The target was a thioredoxin-dependent peroxiredoxin from Chlorobiales.

Target sequence: MIEEGKIAPDFTLPDSTGKMVSLSEFKGRKVLLIFYPGDDTPVCTAQLCDYRNNVAAFTSRGITVIGISGDSPESHKQFAEKHKLPFLLLSDQERTVAKAYDALGFLGMAQRAYVLIDEQGLVLLSYSDFLPVTYQPMKDLLARIDAS

Starting nanobody, numbered sequentially along the chain: QVQLVESGGGLVQAGGSLRLSCAASGRTSIIAVTGWFRQAQGKEREFVATIQLYSGDTYYTNSVKGRFTISRDDATNTVYLQMNSLKPEDTAIYYCAAGWPYDEEKVDKADEYNYWGQGTQVTVSS

This is the structural model for those sequences.
């Protein structure tokens, strides 16, 4: 994982409509990047639905949540509509952003990872799940965010 | 910065229809909800409808349910409010408003919206 206290690497990725979105557009806001293995898998669905059900905790802390996976823009659109996800989902099909964040796991597959970035682009929190079949429940994620 | 420009307001007879448009420009990737508020003369600004831009979920105040439909065109960054069966009490200035992720319990709160248009007048004659 990239080092806490460093400037987060900038990137530009397509959203669910194919529009290019850069991390630098979010300066002035806290951003939580969630790297996840893939759309419509049981663990990723459980993770993002848990965060959806608790979205007020992110907004009350001034945090914008951005999901990043290797899925296509069209897959992200369907995934967000199907599960009522209020999050921006970005397509890292080449895995270049996951690599830049040191969020590639075994065999170059995306890890489940969490990167909190402050209003100036500084990494406040950076960690990944040890096992690909686990995720940080909302309560535990918030405890880490609040301790950072 | 996000800029919002409303259009489609005007004078219409009771029972008529209008379609309002809200075109967004600038840093539009930072907005997650776009909706409509209205303010009648001498009254507080009130919530009308909003759409969550990632999930597609829509929300309406009770007095417009079944008459108004909010929709979006992602290719043009435009949100529409189709207003059917208009009544004199729908007369107001209609404001487009946008913000970033809200919980659904707060979509009707004006202070949760960061960007506002200049408003477009809708007048419904009896």
């Amino acid at each position: 994982m990239i080092e806490e206290g460093k400037i987060a690497p900038d990137f530009t990725l397509p959203d669910s409509t194919g529009k290019m979105v850069s991390l630098s557009e979010f300066k002035g806001r806290k951003v939580l990047l969630i790297f996840y293995p893939g759309d419509d898998t049981p663990v990723c669905t459980a993770q993002l639905c848990d965060y959806r059900n608790n979205v007020a905790a992110f907004t009350s802390r001034g945090i914008t949540v951005i999901g990043i996976s290797g899925d296509s823009p069209e897959s992200h659109k369907q995934f967000a509509e199907k599960h009522k996800l209020p999050f921006l989902l970005l397509s890292d099909q080449e895995r270049t952003v996951a690599k830049a964040y040191d969020a590639l796991g075994f065999l170059g597959m995306a890890q489940r990872a969490y990167v909190l970035i402050d209003e100036q682009g500084l990494v406040l929190l950076s960690y990944s799940d040890f096992l690909p079949v686990t995720y940080q429940p909302m309560k535990d994620l918030l405890a880490r965010i609040d301790a950072s | 910065q996000v800029q919002l420009v409303e259009s489609g307001g005007g004078l219409v007879q009771a029972g008529g229809s209008l379609r309002l448009s809200c075109a967004a420009s600038g840093r539009t990737s930072i907005i997650a909800v776009t909706g409509w508020f209205r303010q009648a003369q001498g009254k507080e600004r009130e919530f009308v409808a909003t759409i969550q831009l990632y999930s597609g979920d829509t929300y309406y105040t009770n007095s417009v349910k079944g008459r108004f439909t909010i929709s979006r065109d992602d290719a043009t960054n435009t949100v529409y409010l189709q207003m059917n069966s208009l009544k004199p009490e729908d007369t107001a200035i209609y404001y487009c408003a946008a913000g970033w992720p809200y919980d659904e319990e707060k979509v009707d709160k004006a202070d949760e919206y960061n960007y506002w248009g200049q408003g477009t007048q809708v007048t419904v004659s009896s």

All structures and effects described here were predicted computationally, and none was measured in an experiment.

The first mutant changed the nanobody's Tyr54 to Lys in CDR2 and Tyr115 to Asn in CDR3. Tyr54 had rested on the target's Pro86, Phe87 and Leu88, while Tyr115 had no lasting contact. The mutant was predicted to bind much more weakly and was discarded. No reliable binding mode emerged, possibly because a charged lysine suited that nonpolar patch poorly.

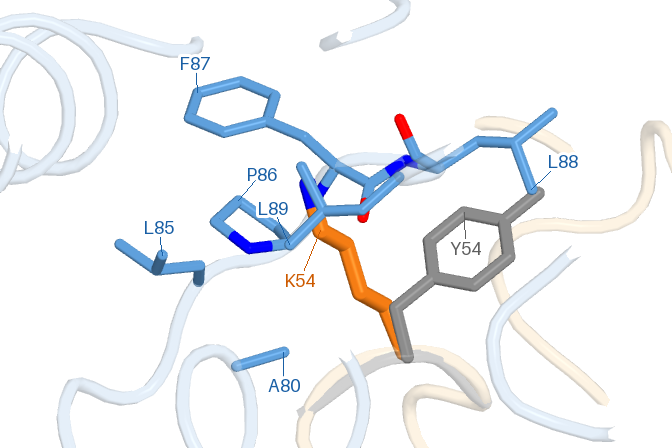
Tyr54 to Lys, overlaid on the parent's pose near target Pro86, Phe87 and Leu88, with the old side chain gray, the new one orange and target residues blue. The close-ups each come from a single predicted structure, whose polar contacts are dashed; the text follows the consensus of the predictions, so the two can differ.

Ser55 to Gly and Asp57 to Ser altered CDR2 residues that both lay against the target's Lys84, Asp57 through a salt bridge. The modelled interaction got stronger, and this became the parent sequence. Ser57 only grazed Lys84 and the nanobody's Gln52 lost its hold on target Pro86, but Gly55 formed a backbone-to-backbone hydrogen bond with target Leu85. Smaller side chains may have let the loop settle more comfortably.

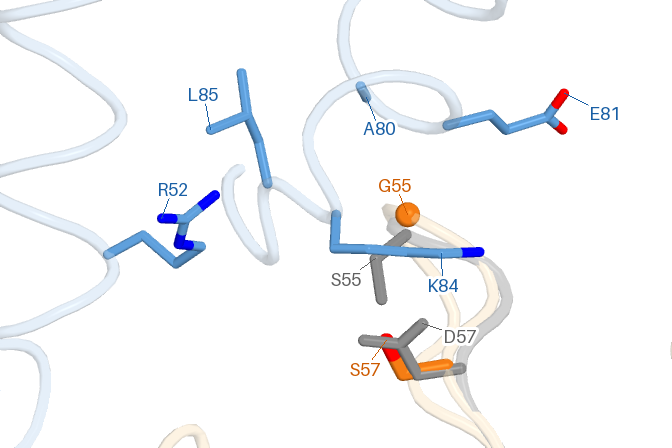
Ser55 to Gly and Asp57 to Ser, with target Lys84 and Leu85.

Val33 to Thr in CDR1 and Asn114 to Asp in CDR3 replaced residues with no stable target contact. The pair was predicted to stabilize the complex and was kept. Thr33 stayed uninvolved, whereas Asp114 formed a salt bridge with the target's Arg29. The nanobody's Trp100 and Tyr102 also gained packing on target Leu88 and Phe87, respectively, so the new charge pairing was only one possible cause.

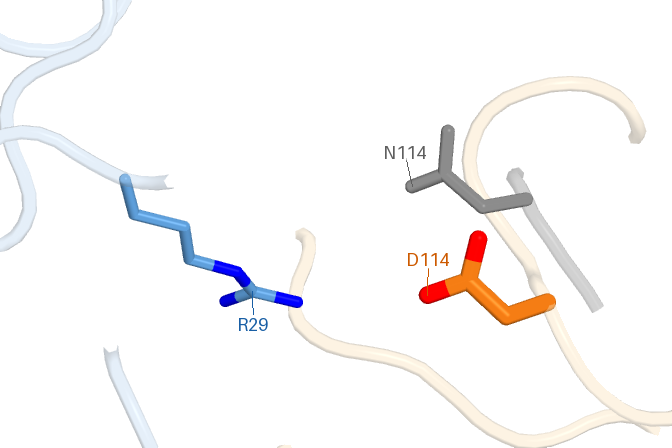
Asn114 to Asp, with target Arg29.

In CDR2, Leu53 to Ile was combined with Tyr54 to Met. Leu53 had touched the target's Thr17, and Tyr54 had covered target Pro86, Phe87 and Leu88 while hydrogen bonding to Asp15. This mutant underperformed badly in silico and was dropped. Ile53 lost its contact. Met54 still reached Pro86 and Phe87, and added Ser16 and Leu89, but lacked the hydrogen bond. A flexible hydrophobic chain may have been a poor substitute for the ring.

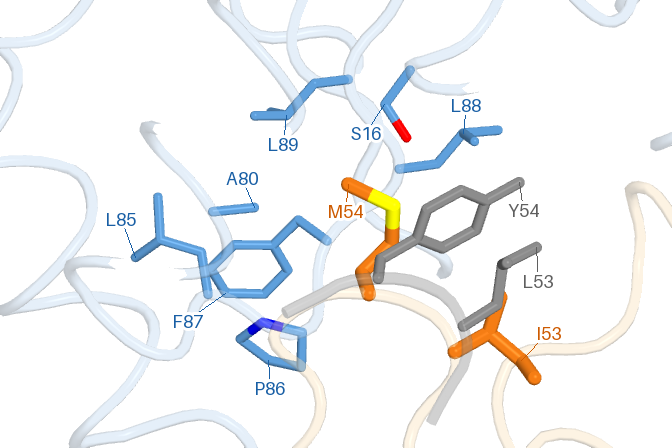
Leu53 to Ile and Tyr54 to Met, with target Ser16, Pro86, Phe87 and Leu89.

Tyr54 to Asp came with Asp103 to Thr in CDR3. Besides the tyrosine's contacts, this put in play the packing of Asp103 on the target's Val55, Ala56 and Thr59, and its hydrogen bond to Thr59. A far weaker binder was expected, and the parent sequence stood. The complex could not be modelled with confidence. A carboxylate at 54 would have faced nonpolar residues and the target's acidic Asp15, a plausible mismatch.

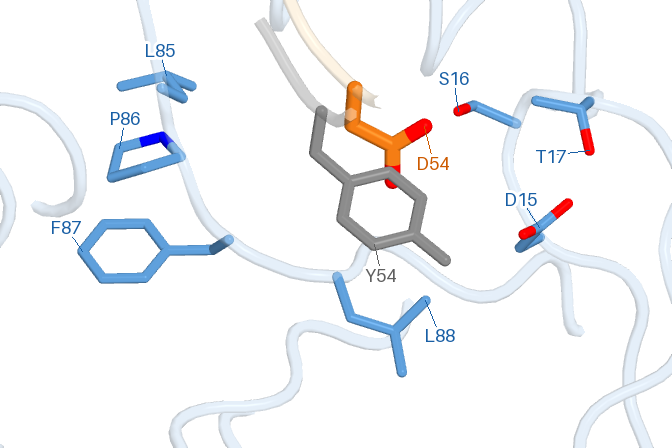
Tyr54 to Asp, overlaid on the parent's pose near target Asp15, Pro86, Phe87 and Leu88.

Asp111 to Ser changed a CDR3 residue that did not engage the target. Predicted binding was essentially unchanged, and the mutation was not retained. The serine made no contact either, suggesting that this charge mattered little.

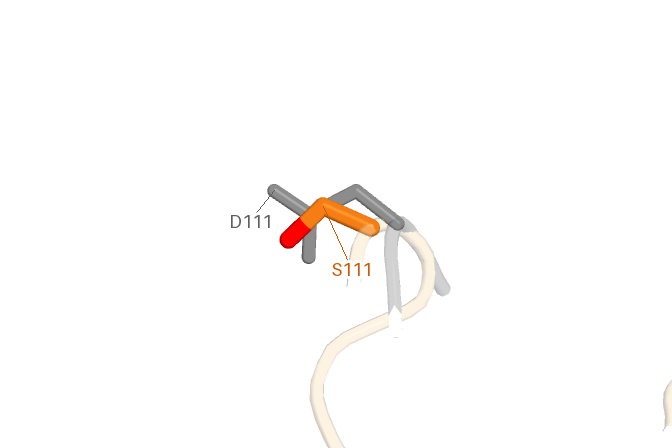
Asp111 to Ser, with no target residue near enough to draw.

Pro101 to Lys and Asp108 to Ser also involved CDR3 residues without consistent target contacts. The mutant was predicted to bind more tightly and became the parent sequence. Lys101 lay against the target's Thr59, while Ser108 remained unengaged. In CDR1, Ser29 and Ile30 picked up target Phe26, which Trp100 gave up. The lysine's reach or the removal of proline's backbone constraint may have helped, though neither mutation was tested alone.

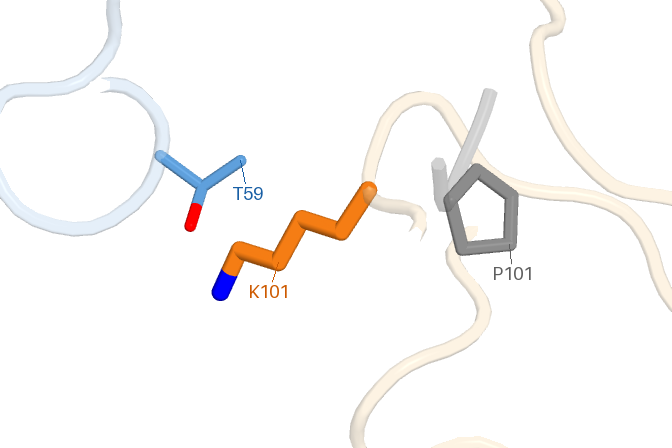
Pro101 to Lys, with target Thr59.

Gly55 to Asp was paired with Trp100 to Phe. Gly55 had made the backbone bond to the target's Leu85, and Trp100 in CDR3 had spread across target Arg29, Thr59 and Gly62. The modelled interaction got much weaker, so both were discarded. No dependable placement was found. The smaller ring may have covered too little surface, or the aspartate may have crowded CDR2.

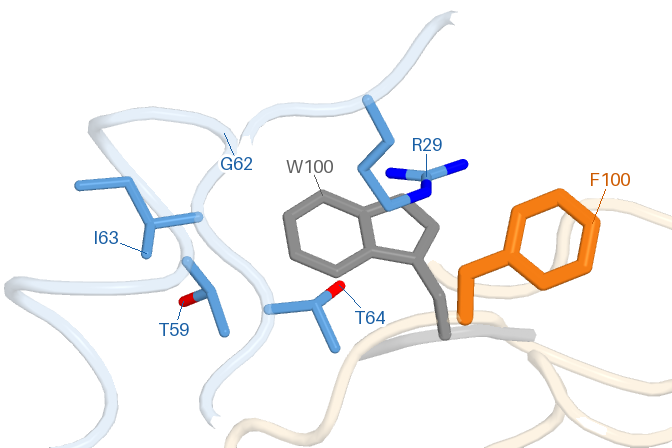
Trp100 to Phe, overlaid on the parent's pose near target Arg29, Thr59 and Gly62.

Ile30 to Val shortened a CDR1 side chain that leaned on the target's Phe26. It performed about equally in silico, and the parent sequence kept its isoleucine. Valine preserved the contact, so the extra carbon appeared dispensable.

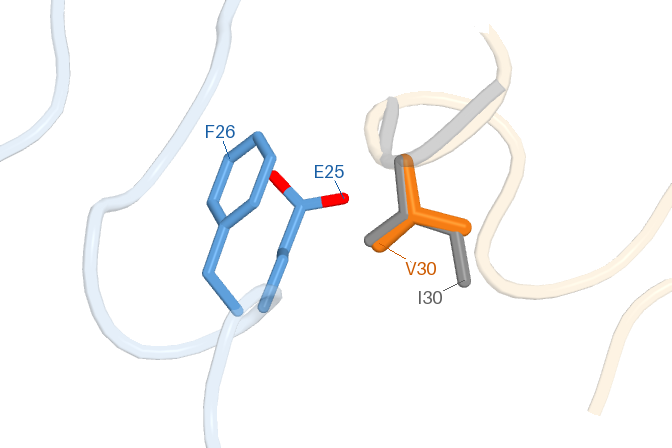
Ile30 to Val, with target Glu25 and Phe26.

Gly55 to Lys and Trp100 to Asp revisited the residues that held the target's Leu85 backbone and its surface around Arg29, Thr59 and Gly62. They were predicted to destabilize the complex severely and were not kept. The binding mode became uncertain. Aspartate could in principle have paired with Arg29, but offered little of tryptophan's broad packing surface, and the long lysine may have added to the problem.

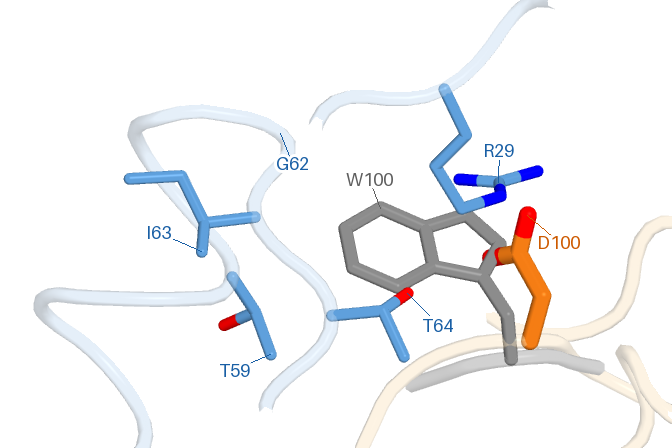
Trp100 to Asp, overlaid on the parent's pose near target Arg29, Thr59 and Gly62.

The next mutant carried Gln52 to Asp in CDR2 and Asp114 to Asn. Gln52 had only brushed the target's Pro86, and Asp114 no longer held a steady salt bridge in this parent sequence. Much weaker binding was predicted, and the mutant was set aside. It had no trustworthy modelled complex. Such sparse contacts did not explain the loss, although a new charge beside the nonpolar Pro86 could have been costly.

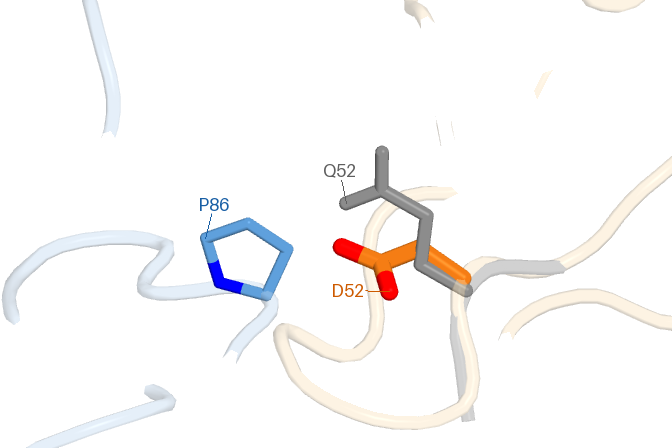
Gln52 to Asp, overlaid on the parent's pose near target Pro86.

Lys106 to Gly removed a CDR3 side chain with no persistent target contact. It outperformed the parent sequence in silico and replaced it. Gly106 made no contact itself, but nearby Tyr102 gained packing on the target's Phe58 and a hydrogen bond from its backbone to target Thr59. The effect was probably indirect, with glycine allowing the loop to seat better. It came despite framework Asp74 moving close to the target's like-charged Glu81.

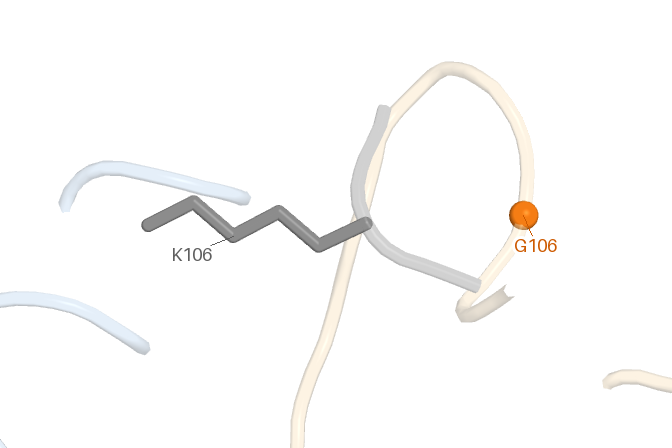
Lys106 to Gly, with the earlier nanobody overlaid on the new pose and no target residue near enough to draw.

Tyr54 to Lys was then joined with Tyr102 to Val. Tyr54 had sat on the target's Pro86, Phe87 and Leu88. Tyr102 had packed against target Val55, Phe58, Thr64, Pro86 and Phe87, with hydrogen bonds to Thr59 and the Val65 backbone. This was expected to be a much weaker binder and was rejected. No convincing pose remained, probably because both rings covering the target's hydrophobic surface were gone.

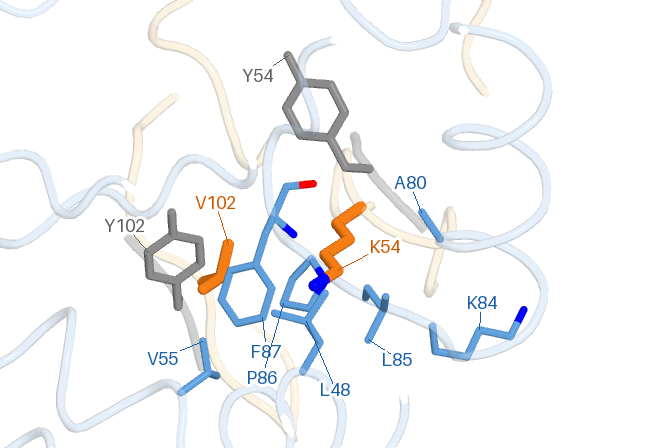
Tyr102 to Val and Tyr54 to Lys, overlaid on the parent's pose near target Val55, Pro86 and Phe87.

Trp100 to Leu and Asp103 to Leu were made together in CDR3. Trp100 had spanned the target's Arg29, Thr59 and Gly62, while Asp103 by now only skimmed target Val55 and Ala56. The modelled interaction weakened sharply, and the parent sequence was retained. Leu100 held only Arg29, through packing and a backbone hydrogen bond, and Leu103 had no steady partner. Tyr102 also slipped off target Phe58 and Thr64, suggesting that the whole loop sat less well.

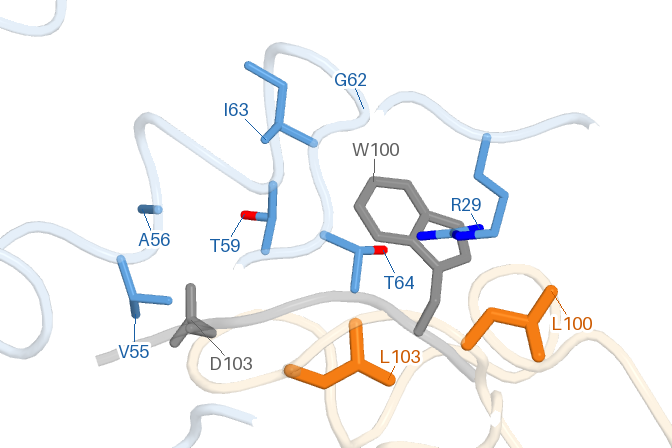
Trp100 to Leu and Asp103 to Leu, with target Arg29, Val55, Ala56, Thr59 and Gly62.

Gly55 to Ser and Ser57 to Asp restored the starting residues in CDR2. Gly55 had bonded to the target's Leu85 backbone, and Ser57 had scarcely reached target Lys84. The mutant was predicted to bind more weakly and was dropped. Yet Ser55 kept the backbone bond and added packing, and Asp57 regained its salt bridge to Lys84. The contacts therefore did not account for the result, though it agreed with the earlier preference for Gly55 with Ser57.

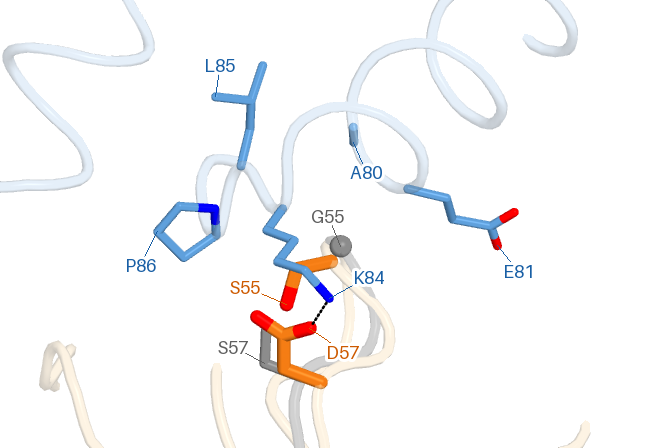
Gly55 to Ser and Ser57 to Asp, with target Lys84 and Leu85.

Ser29 to Glu replaced a CDR1 residue that hydrogen bonded to the target's Lys19 and Glu25 and nestled against its Val21. This single mutation was predicted to destabilize the complex greatly and was not adopted. The nanobody could no longer be placed reliably. Glutamate was probably too large for the site and repelled by Glu25, despite the nearby lysine.

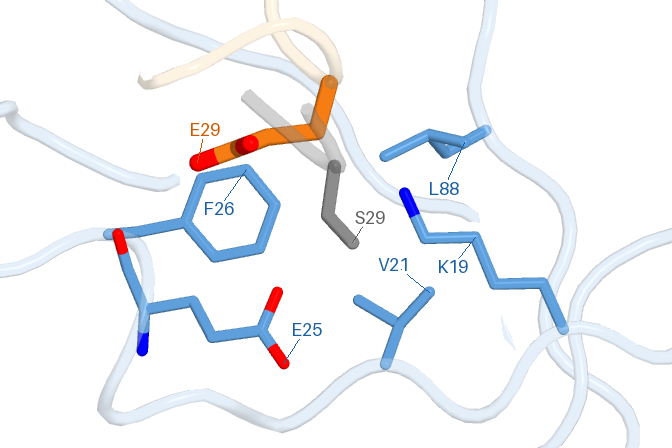
Ser29 to Glu, overlaid on the parent's pose near target Lys19, Val21 and Glu25.

Tyr102 to Arg was combined with Asp103 to Asn. Tyr102 had bridged the target's Val55, Phe58, Thr64, Pro86 and Phe87, whereas Asp103 had made only glancing contact with target Val55 and Ala56. The mutant underperformed by a wide margin in silico and was discarded. Of the tyrosine's partners, Arg102 kept only Pro86. Asn103 packed on target Ala56 and Thr59 and hydrogen bonded to the latter, which apparently could not offset the lost aromatic packing.

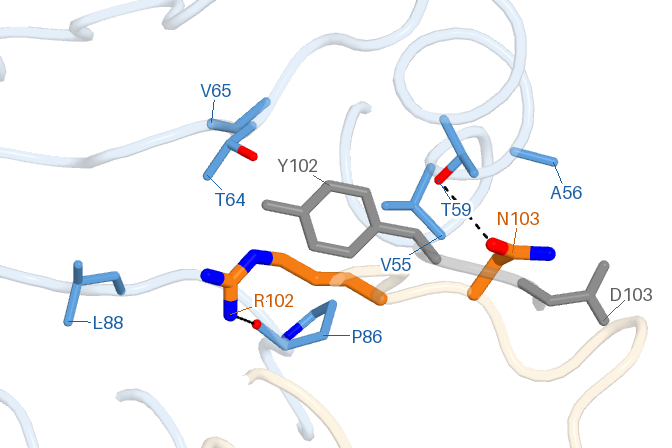
Tyr102 to Arg and Asp103 to Asn, with target Ala56, Thr59 and Pro86.

The best design carried Val33 to Thr, Ser55 to Gly, Asp57 to Ser, Pro101 to Lys, Lys106 to Gly, Asp108 to Ser and Asn114 to Asp. It was predicted to bind far more tightly than the starting nanobody, with a confidently modelled interface.

Final sequence: QVQLVESGGGLVQAGGSLRLSCAASGRTSIIATTGWFRQAQGKEREFVATIQLYGGSTYYTNSVKGRFTISRDDATNTVYLQMNSLKPEDTAIYYCAAGWKYDEEGVSKADEYDYWGQGTQVTVSS

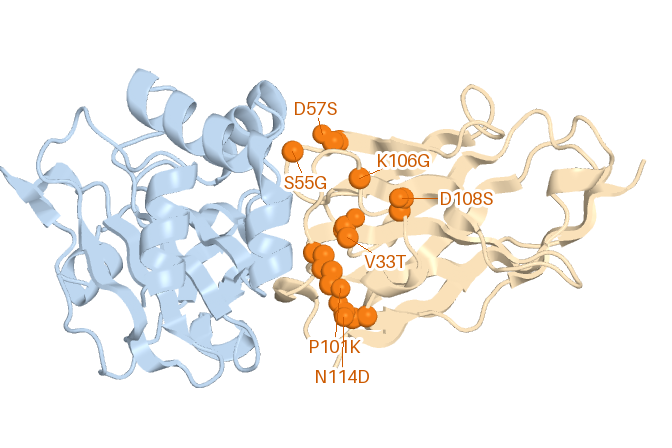
The final complex, with the target pale blue, the nanobody pale orange and side chains that differ from the start as orange spheres.

Overall, the predictions favored large aromatic residues at the heart of the nanobody's interface: Tyr54 on the target's Pro86 to Leu88, Tyr102 among target Val55, Phe58 and Phe87, and Trp100 across target Arg29, Thr59 and Gly62. Every mutant that replaced one fared much worse in silico, although each carried a second mutation. In CDR1, they favored a small hydrogen-bonding residue at 29, between target Lys19 and Glu25, and accepted either isoleucine or valine at 30 against target Phe26. Further support came from the nanobody's Lys101 on target Thr59, Glu104 along target Asn54 to Ala56, and framework Asp74 paired with target Lys77.

Around these anchors, the predictions favored Gly55 with Ser57 beside the target's Leu85 backbone, and Gly106 in CDR3. They argued against charged or smaller replacements for the aromatic residues, against glutamate at 29, and against giving up the Gly55 and Ser57 pair for a salt bridge to the target's Lys84.